Minibinder design against a bacterial SCP orthologue domain

This site poses a problem of mixed chemistry: long, positively charged side chains lie alongside a few acids and a stretch rich in proline, glycine and alanine. A binder must accommodate the charges while covering surface that offers few polar side chains. The target is an SCP orthologue domain-containing protein from Micrococcales bacteria, and the binder has 84 residues.

Target sequence: MARKIDPEQGRAAVLAWCADPNVGRAMRAMAVRFSLQELELQAPGRSVEVRVPPYGAVQVIEGPTHRRGTPPNVVELSPDSWLKLVVGDLAWDAAEEAGQVSASGSRADLSPYLPLLRRP

Starting binder: MKIKKIIKEFLEEQGKDTDNLSLEIYIDEEGKEIDVAAYLDGNLVDLTPFYDKETKIFYINDGGYANEKENAKKYSIDESYFEQ

Predicted starting complex, target first:
Amino acid sequence: MARKIDPEQGRAAVLAWCADPNVGRAMRAMAVRFSLQELELQAPGRSVEVRVPPYGAVQVIEGPTHRRGTPPNVVELSPDSWLKLVVGDLAWDAAEEAGQVSASGSRADLSPYLPLLRRP
Amino acid sequence: MKIKKIIKEFLEEQGKDTDNLSLEIYIDEEGKEIDVAAYLDGNLVDLTPFYDKETKIFYINDGGYANEKENAKKYSIDESYFEQ
């Protein structure tokens, strides 16, 4: 599976999105996919599935897992909400309180890994 | 939606059981694309399908993040394929 996004291109896409959230589909998709790739690297595991439709999903975080194809914990959110969390413009607790994150299961908490990327 | 048949056939060529295939359609008002999220039995399928409204080409491949057009199967289809 060819999921690797070049870090320079990925960071540039996130920065472009920060400068203008209406940056276009290709750049937004790259920003989402790169940041999901980064989450997977920083929090390897298969106990939580993070979904950012339509652009991608990853399985992350060590912990008890179920049999294949049915992770016990699911986090789902929009591309814009995800990217705000990634760069620290939105706090995890604030997103949950505002209903911007759909989190199912007791381990569906990404706050220890956020923000993922610091602005230069 | 006629687009469901295209995705169903693609997944069947991959050996997948598509009896419980469902789709969500994402239309970016500012963009010129339509994105599709496909689910089998409620699980998001590792595909990146999207439609370019200007060229009328639908792209589908099995999970290529970095090069979503280069190795994609391409279909020349009308936008009506996304209507109910």

All structures and outcomes here come from a structural model, so the effects are plausible predictions that no measurement has verified. Each round makes substitutions in the template, the best design so far, and is compared with it.

Round 1. D35E is predicted to be damaging. On the binder's second strand, Asp35 forms a salt bridge with target Arg25 and rests against target Pro54. Glutamate keeps the charge but adds a methylene, and the model no longer places the binder reliably. This suggests that the acid's reach matters. The template is unchanged.

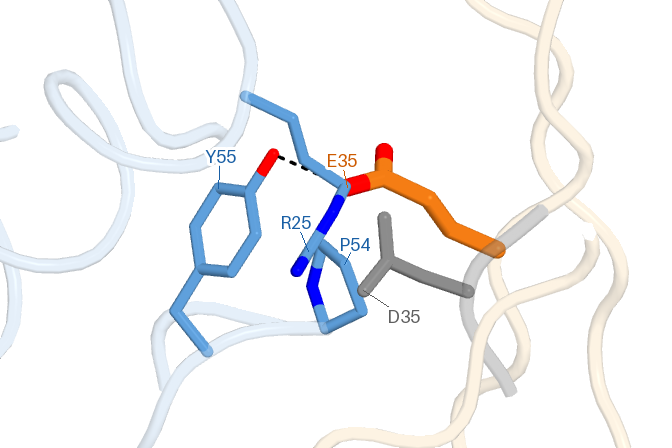
D35E beside target Arg25, Pro54 and Tyr55, with the old side chain in gray, the new one in orange and target residues in blue. These views use one predicted model apiece and draw its polar contacts as dashes; the text counts only contacts that most of the models share.

Round 2. With D28E and D35Y, the modelled interface deteriorates sharply. Binder Asp28, in a loop, only grazes target Arg28, whereas tyrosine at 35 replaces a salt-bridging acid with a bulky neutral ring. No dependable binding arrangement emerges. Position 35 is the likelier cause, though the pair does not isolate it, and both substitutions are dropped.

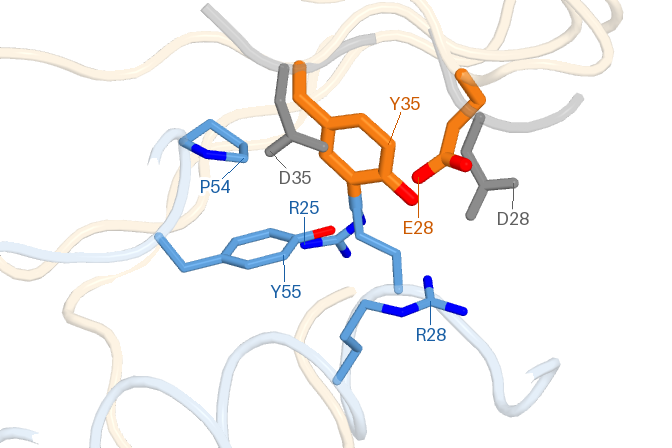
D35Y and D28E with target Arg25, Arg28, Pro54 and Tyr55.

Round 3. E33K with E68A is expected to hurt badly. Binder Glu33, on the second strand, lies against target Arg25, and the loop residue Glu68 forms salt bridges with target Arg25 and Arg33. Removing both acids and adding a positive charge probably spoils the electrostatic match. The binder's placement becomes uncertain, and the template stays.

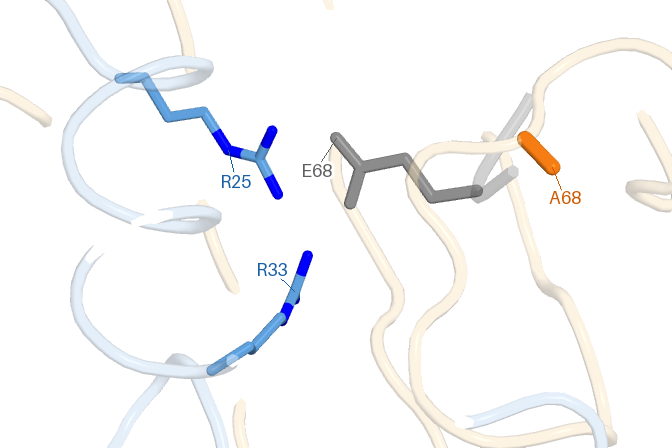
E68A with target Arg25 and Arg33, the variant laid onto the earlier design's pose.

Round 4. E33L plus G42Q is far inferior by the score. Leucine removes an acid beside target Arg25, while glutamine replaces a flexible loop glycine that just brushes target Arg51. Lost charge or a strained loop could explain why the model cannot settle on a complex. Neither substitution is kept.

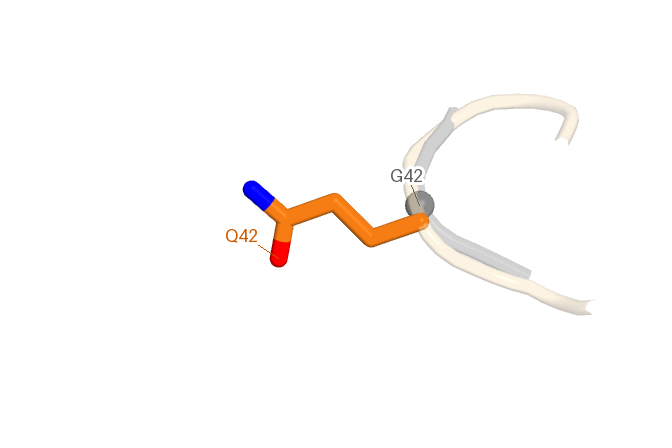
G42Q, laid onto the earlier design's pose, with no target residue close enough to be drawn.

Round 5. D35S is predicted to be harmful. Serine is shorter than aspartate and neutral, so it cannot preserve the salt bridge with target Arg25, and the docking becomes unreliable. The template keeps Asp35.

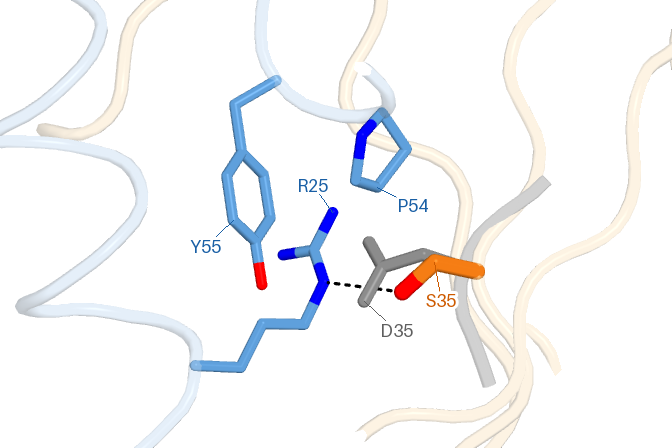
D35S with target Arg25, Pro54 and Tyr55.

Round 6. Combining D35S with A66Y gives an inferior design by the score. The binder shifts, with Ser35 hydrogen bonding to target Arg25 and still touching Pro54. In a binder loop, Tyr66 reaches target Gln9, where alanine only skimmed Ala2 and Lys4. Binder Asp46 gains a salt bridge with target Lys4, but binder Tyr65 loses its hydrogen bond to the backbone of target Ala57. The gains apparently fail to offset the losses, and the pair is discarded.

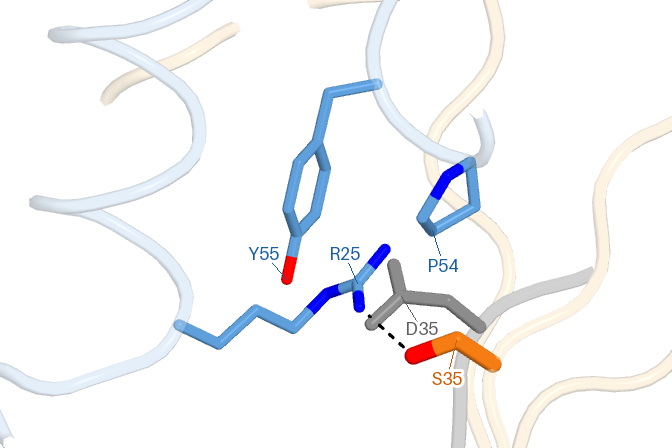
D35S in the double variant, with target Arg25, Pro54 and Tyr55.

Round 7. D46I is predicted to be severely damaging. Binder Asp46 sits in a loop and forms a salt bridge with target Arg3. Isoleucine cannot pair with that charge, and its branched shape may also suit the loop poorly. The model finds no convincing placement, so Asp46 remains.

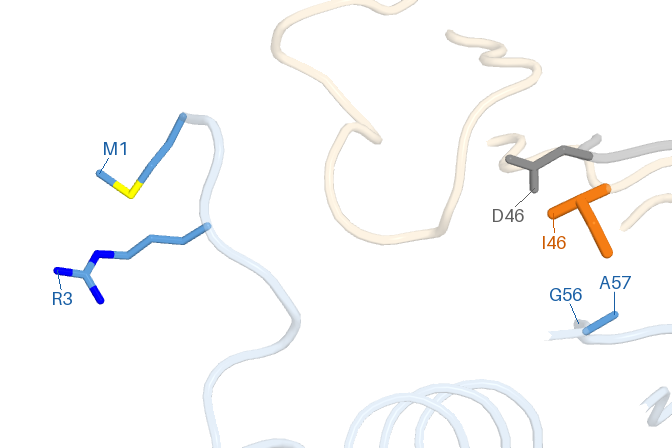
D46I with target Met1, Arg3, Gly56 and Ala57.

Round 8. Under T48V and Y65Q, the modelled interface deteriorates. Thr48, on the binder's third strand, leans on target Arg33, whereas valine makes only glancing contacts. The binder's loop residue Tyr65 touches target Arg3, Ile5 and Arg33 and hydrogen bonds with Ala2, Arg3 and Ala57. Glutamine retains just a faint contact with Arg33, and the binder shifts. Either loss could contribute, and the template stands.

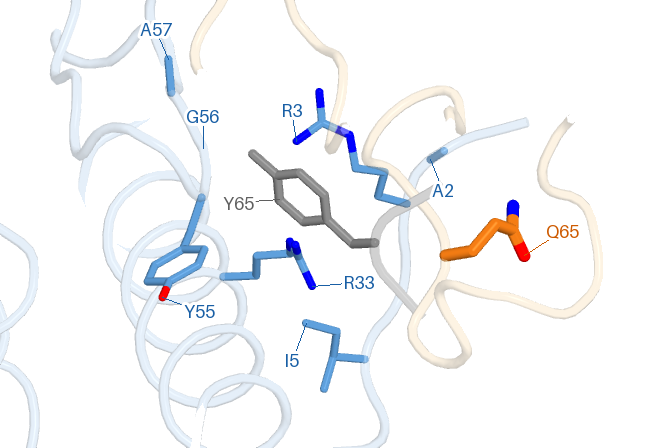
Y65Q with target Ala2, Arg3, Ile5, Arg33, Tyr55, Gly56 and Ala57.

Round 9. D35V together with A37F is expected to hurt. Val35 keeps contact with target Pro54 but gives up Arg25. On the same binder strand, Phe37 covers target Gly56 and Ala57, where alanine hardly reached Pro53 and Pro54. The binder moves, forming a salt bridge from Glu33 to target Arg25 and a hydrogen bond from Tyr39 to target Glu49. However, binder Phe50 leaves target Arg25, and binder Tyr65 loses its bond to target Ala57. The new arrangement seems a poor trade and is not adopted.

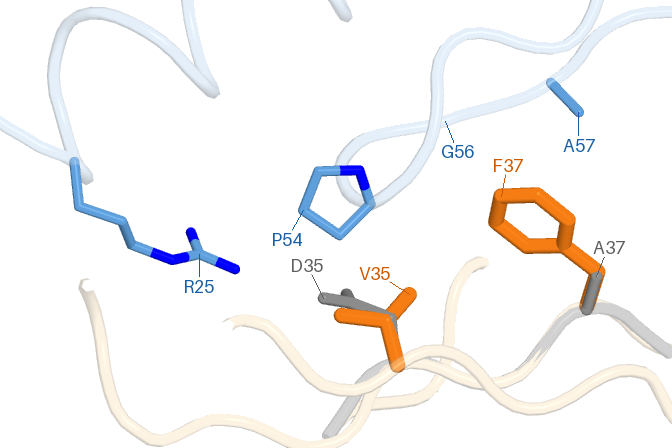
D35V and A37F with target Arg25, Pro54, Gly56 and Ala57, the old binder laid onto the new pose.

Round 10. L44M with T48S is predicted to be highly advantageous. In its binder loop, Leu44 scarcely meets target Gly56 and Ala57. Met44 lies across target Arg51, Pro53, Pro54, Gly56 and Ala57, and its backbone hydrogen bonds to Glu49. An unbranched, flexible side chain plausibly follows this surface better. Binder Ser48 hydrogen bonds to target Arg33, which threonine simply rested against. Binder Tyr39 also gains contact with target Arg51, while Tyr65 releases target Ile5, Arg33 and Ala57. The two substitutions are not separated, and both enter the template.

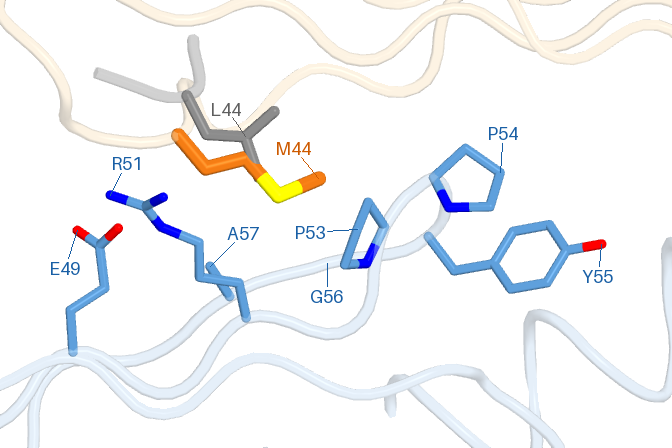
L44M with target Glu49, Arg51, Pro53, Pro54, Tyr55, Gly56 and Ala57.

Round 11. M44S and F50Y together are predicted to be harmful. Ser44 keeps the backbone bond to target Glu49 and adds hydrogen bonds to Glu49 and Arg51, but loses methionine's broad coverage. On the binder's third strand, Tyr50 meets target Arg25 as phenylalanine does. Binder Tyr65 regains target Ile5 and Arg33, while Ala37 loses target Pro54. Nonpolar coverage at 44 may be worth more than extra polar bonds, although F50Y could contribute. Both are dropped.

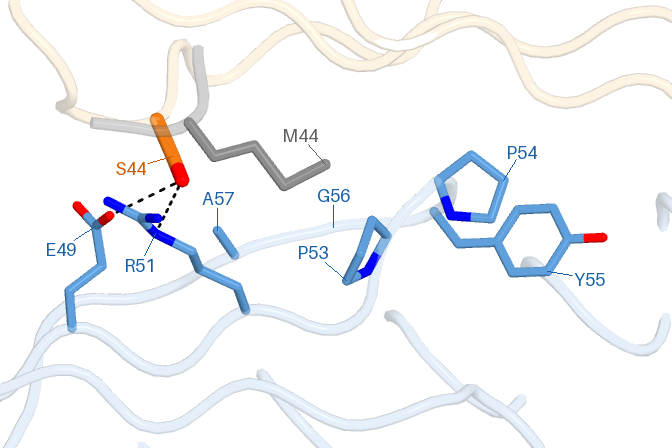
M44S with target Glu49, Arg51, Pro53, Pro54, Tyr55, Gly56 and Ala57.

Round 12. P49A is expected to help. Neither residue at this position on the binder's third strand contacts the target steadily. Binder Ser48 even loses its hydrogen bond to target Arg33, and Glu68 lies less closely against that arginine. The contacts do not explain the gain, but alanine restores a backbone NH and may suit the strand better than proline. Ala49 joins the template.

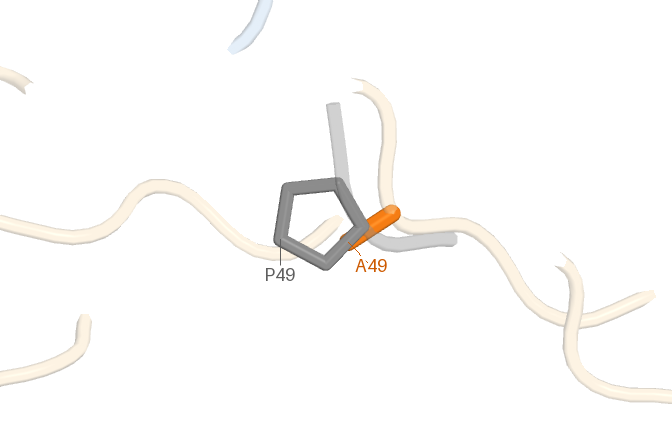
P49A, with no target residue close enough to be drawn.

Round 13. D35N is predicted to be damaging. Asparagine nearly matches aspartate in shape, still touches target Pro54 and hydrogen bonds to Arg25, but cannot form the salt bridge. This is the clearest sign that the charge itself matters. Asp35 stays.

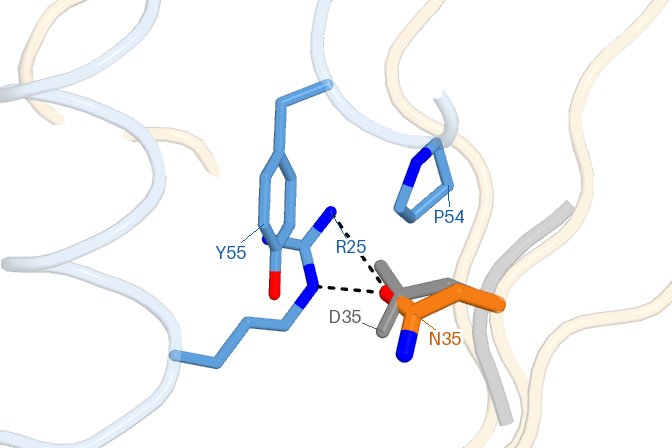
D35N with target Arg25, Pro54 and Tyr55.

Round 14. With Y26H and N43S, the modelled interface improves. On the binder's first strand, histidine preserves tyrosine's contact with target Pro53 and Pro54. The binder's loop residue Asn43 has only marginal contacts, whereas Ser43 hydrogen bonds to target Glu49 and nestles against Pro71. Binder Glu68 also regains close contact with target Arg33. The shorter polar side chain at 43 may fit better, though neither substitution is tested alone. Both are carried forward.

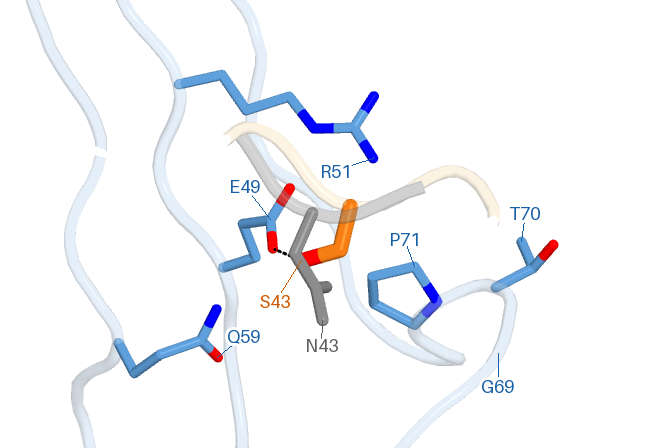
N43S with target Glu49, Arg51, Gln59, Gly69, Thr70 and Pro71.

Round 15. D41E plus Y65K is predicted to be tolerated, with no clear change. Either acid at binder loop position 41 only skirts target Gly69 and Thr70. Tyr65 by now rests on target Lys4, and lysine trades this for faint contacts with Ile5 and Arg33. Binder Ser43 loses target Pro71, and binder Ala66 loses target Met30. These contacts appear to carry little weight here, and the template is retained.

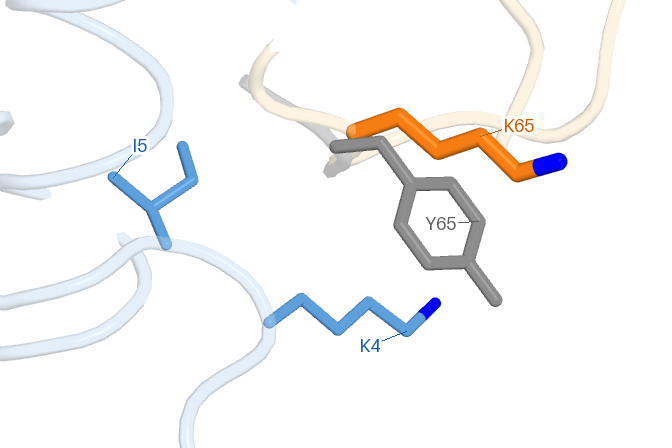
Y65K with target Lys4 and Ile5.

Round 16. E68M is far inferior by the score. Binder Glu68 forms salt bridges with both target Arg25 and Arg33, whereas methionine holds no lasting contact. Binder Ser43 also slips from target Pro71. A neutral chain of similar length apparently cannot replace the acid between these helical arginines, so Glu68 stays.

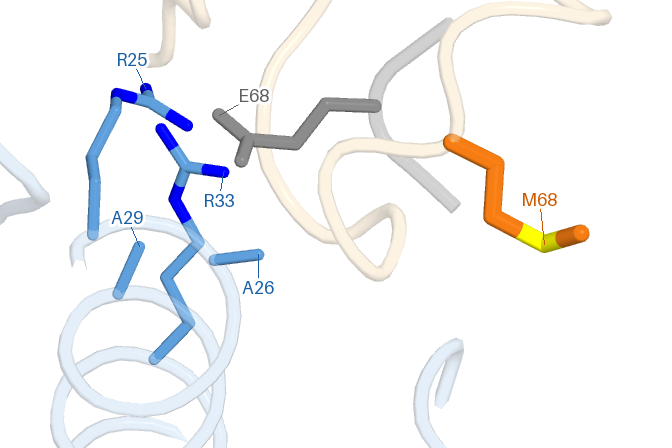
E68M with target Arg25, Ala26, Ala29 and Arg33.

The best design is the template from round 14, carrying Y26H, N43S, L44M, T48S and P49A. It is far superior to the start by the score, and its interface is modelled with confidence.

Final binder: MKIKKIIKEFLEEQGKDTDNLSLEIHIDEEGKEIDVAAYLDGSMVDLSAFYDKETKIFYINDGGYANEKENAKKYSIDESYFEQ

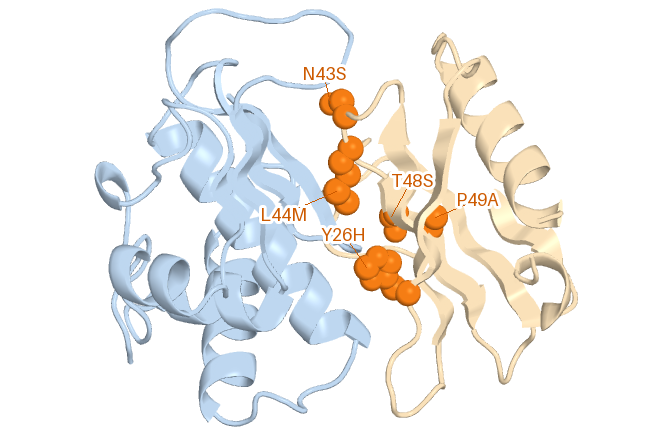
The whole final complex, with the target in pale blue, the binder in pale orange and side chains that differ from the start as orange spheres.

The predictions favor acids facing the target's helical arginines: aspartate at binder position 35 for Arg25, and glutamate at 68 for Arg25 and Arg33. Longer or neutral replacements at 35, and loss of the charge at 68, are best avoided. Binder Glu33 is worth keeping, though it is only changed in pairs. So is Asp46, although its salt bridge appears only in earlier designs.

Over the target stretch from Arg51 to Ala57, the predictions favor a long, flexible, nonpolar side chain at binder position 44, supported by rings at 26 and 39. They also favor a small hydrogen-bonding residue at 43 toward target Glu49, and alanine over proline at 49. Binder positions 41 and 65 look more permissive in the final design. Binder Glu24 remains close to the like charge of target Glu76, a possible repulsion whose cost is untested.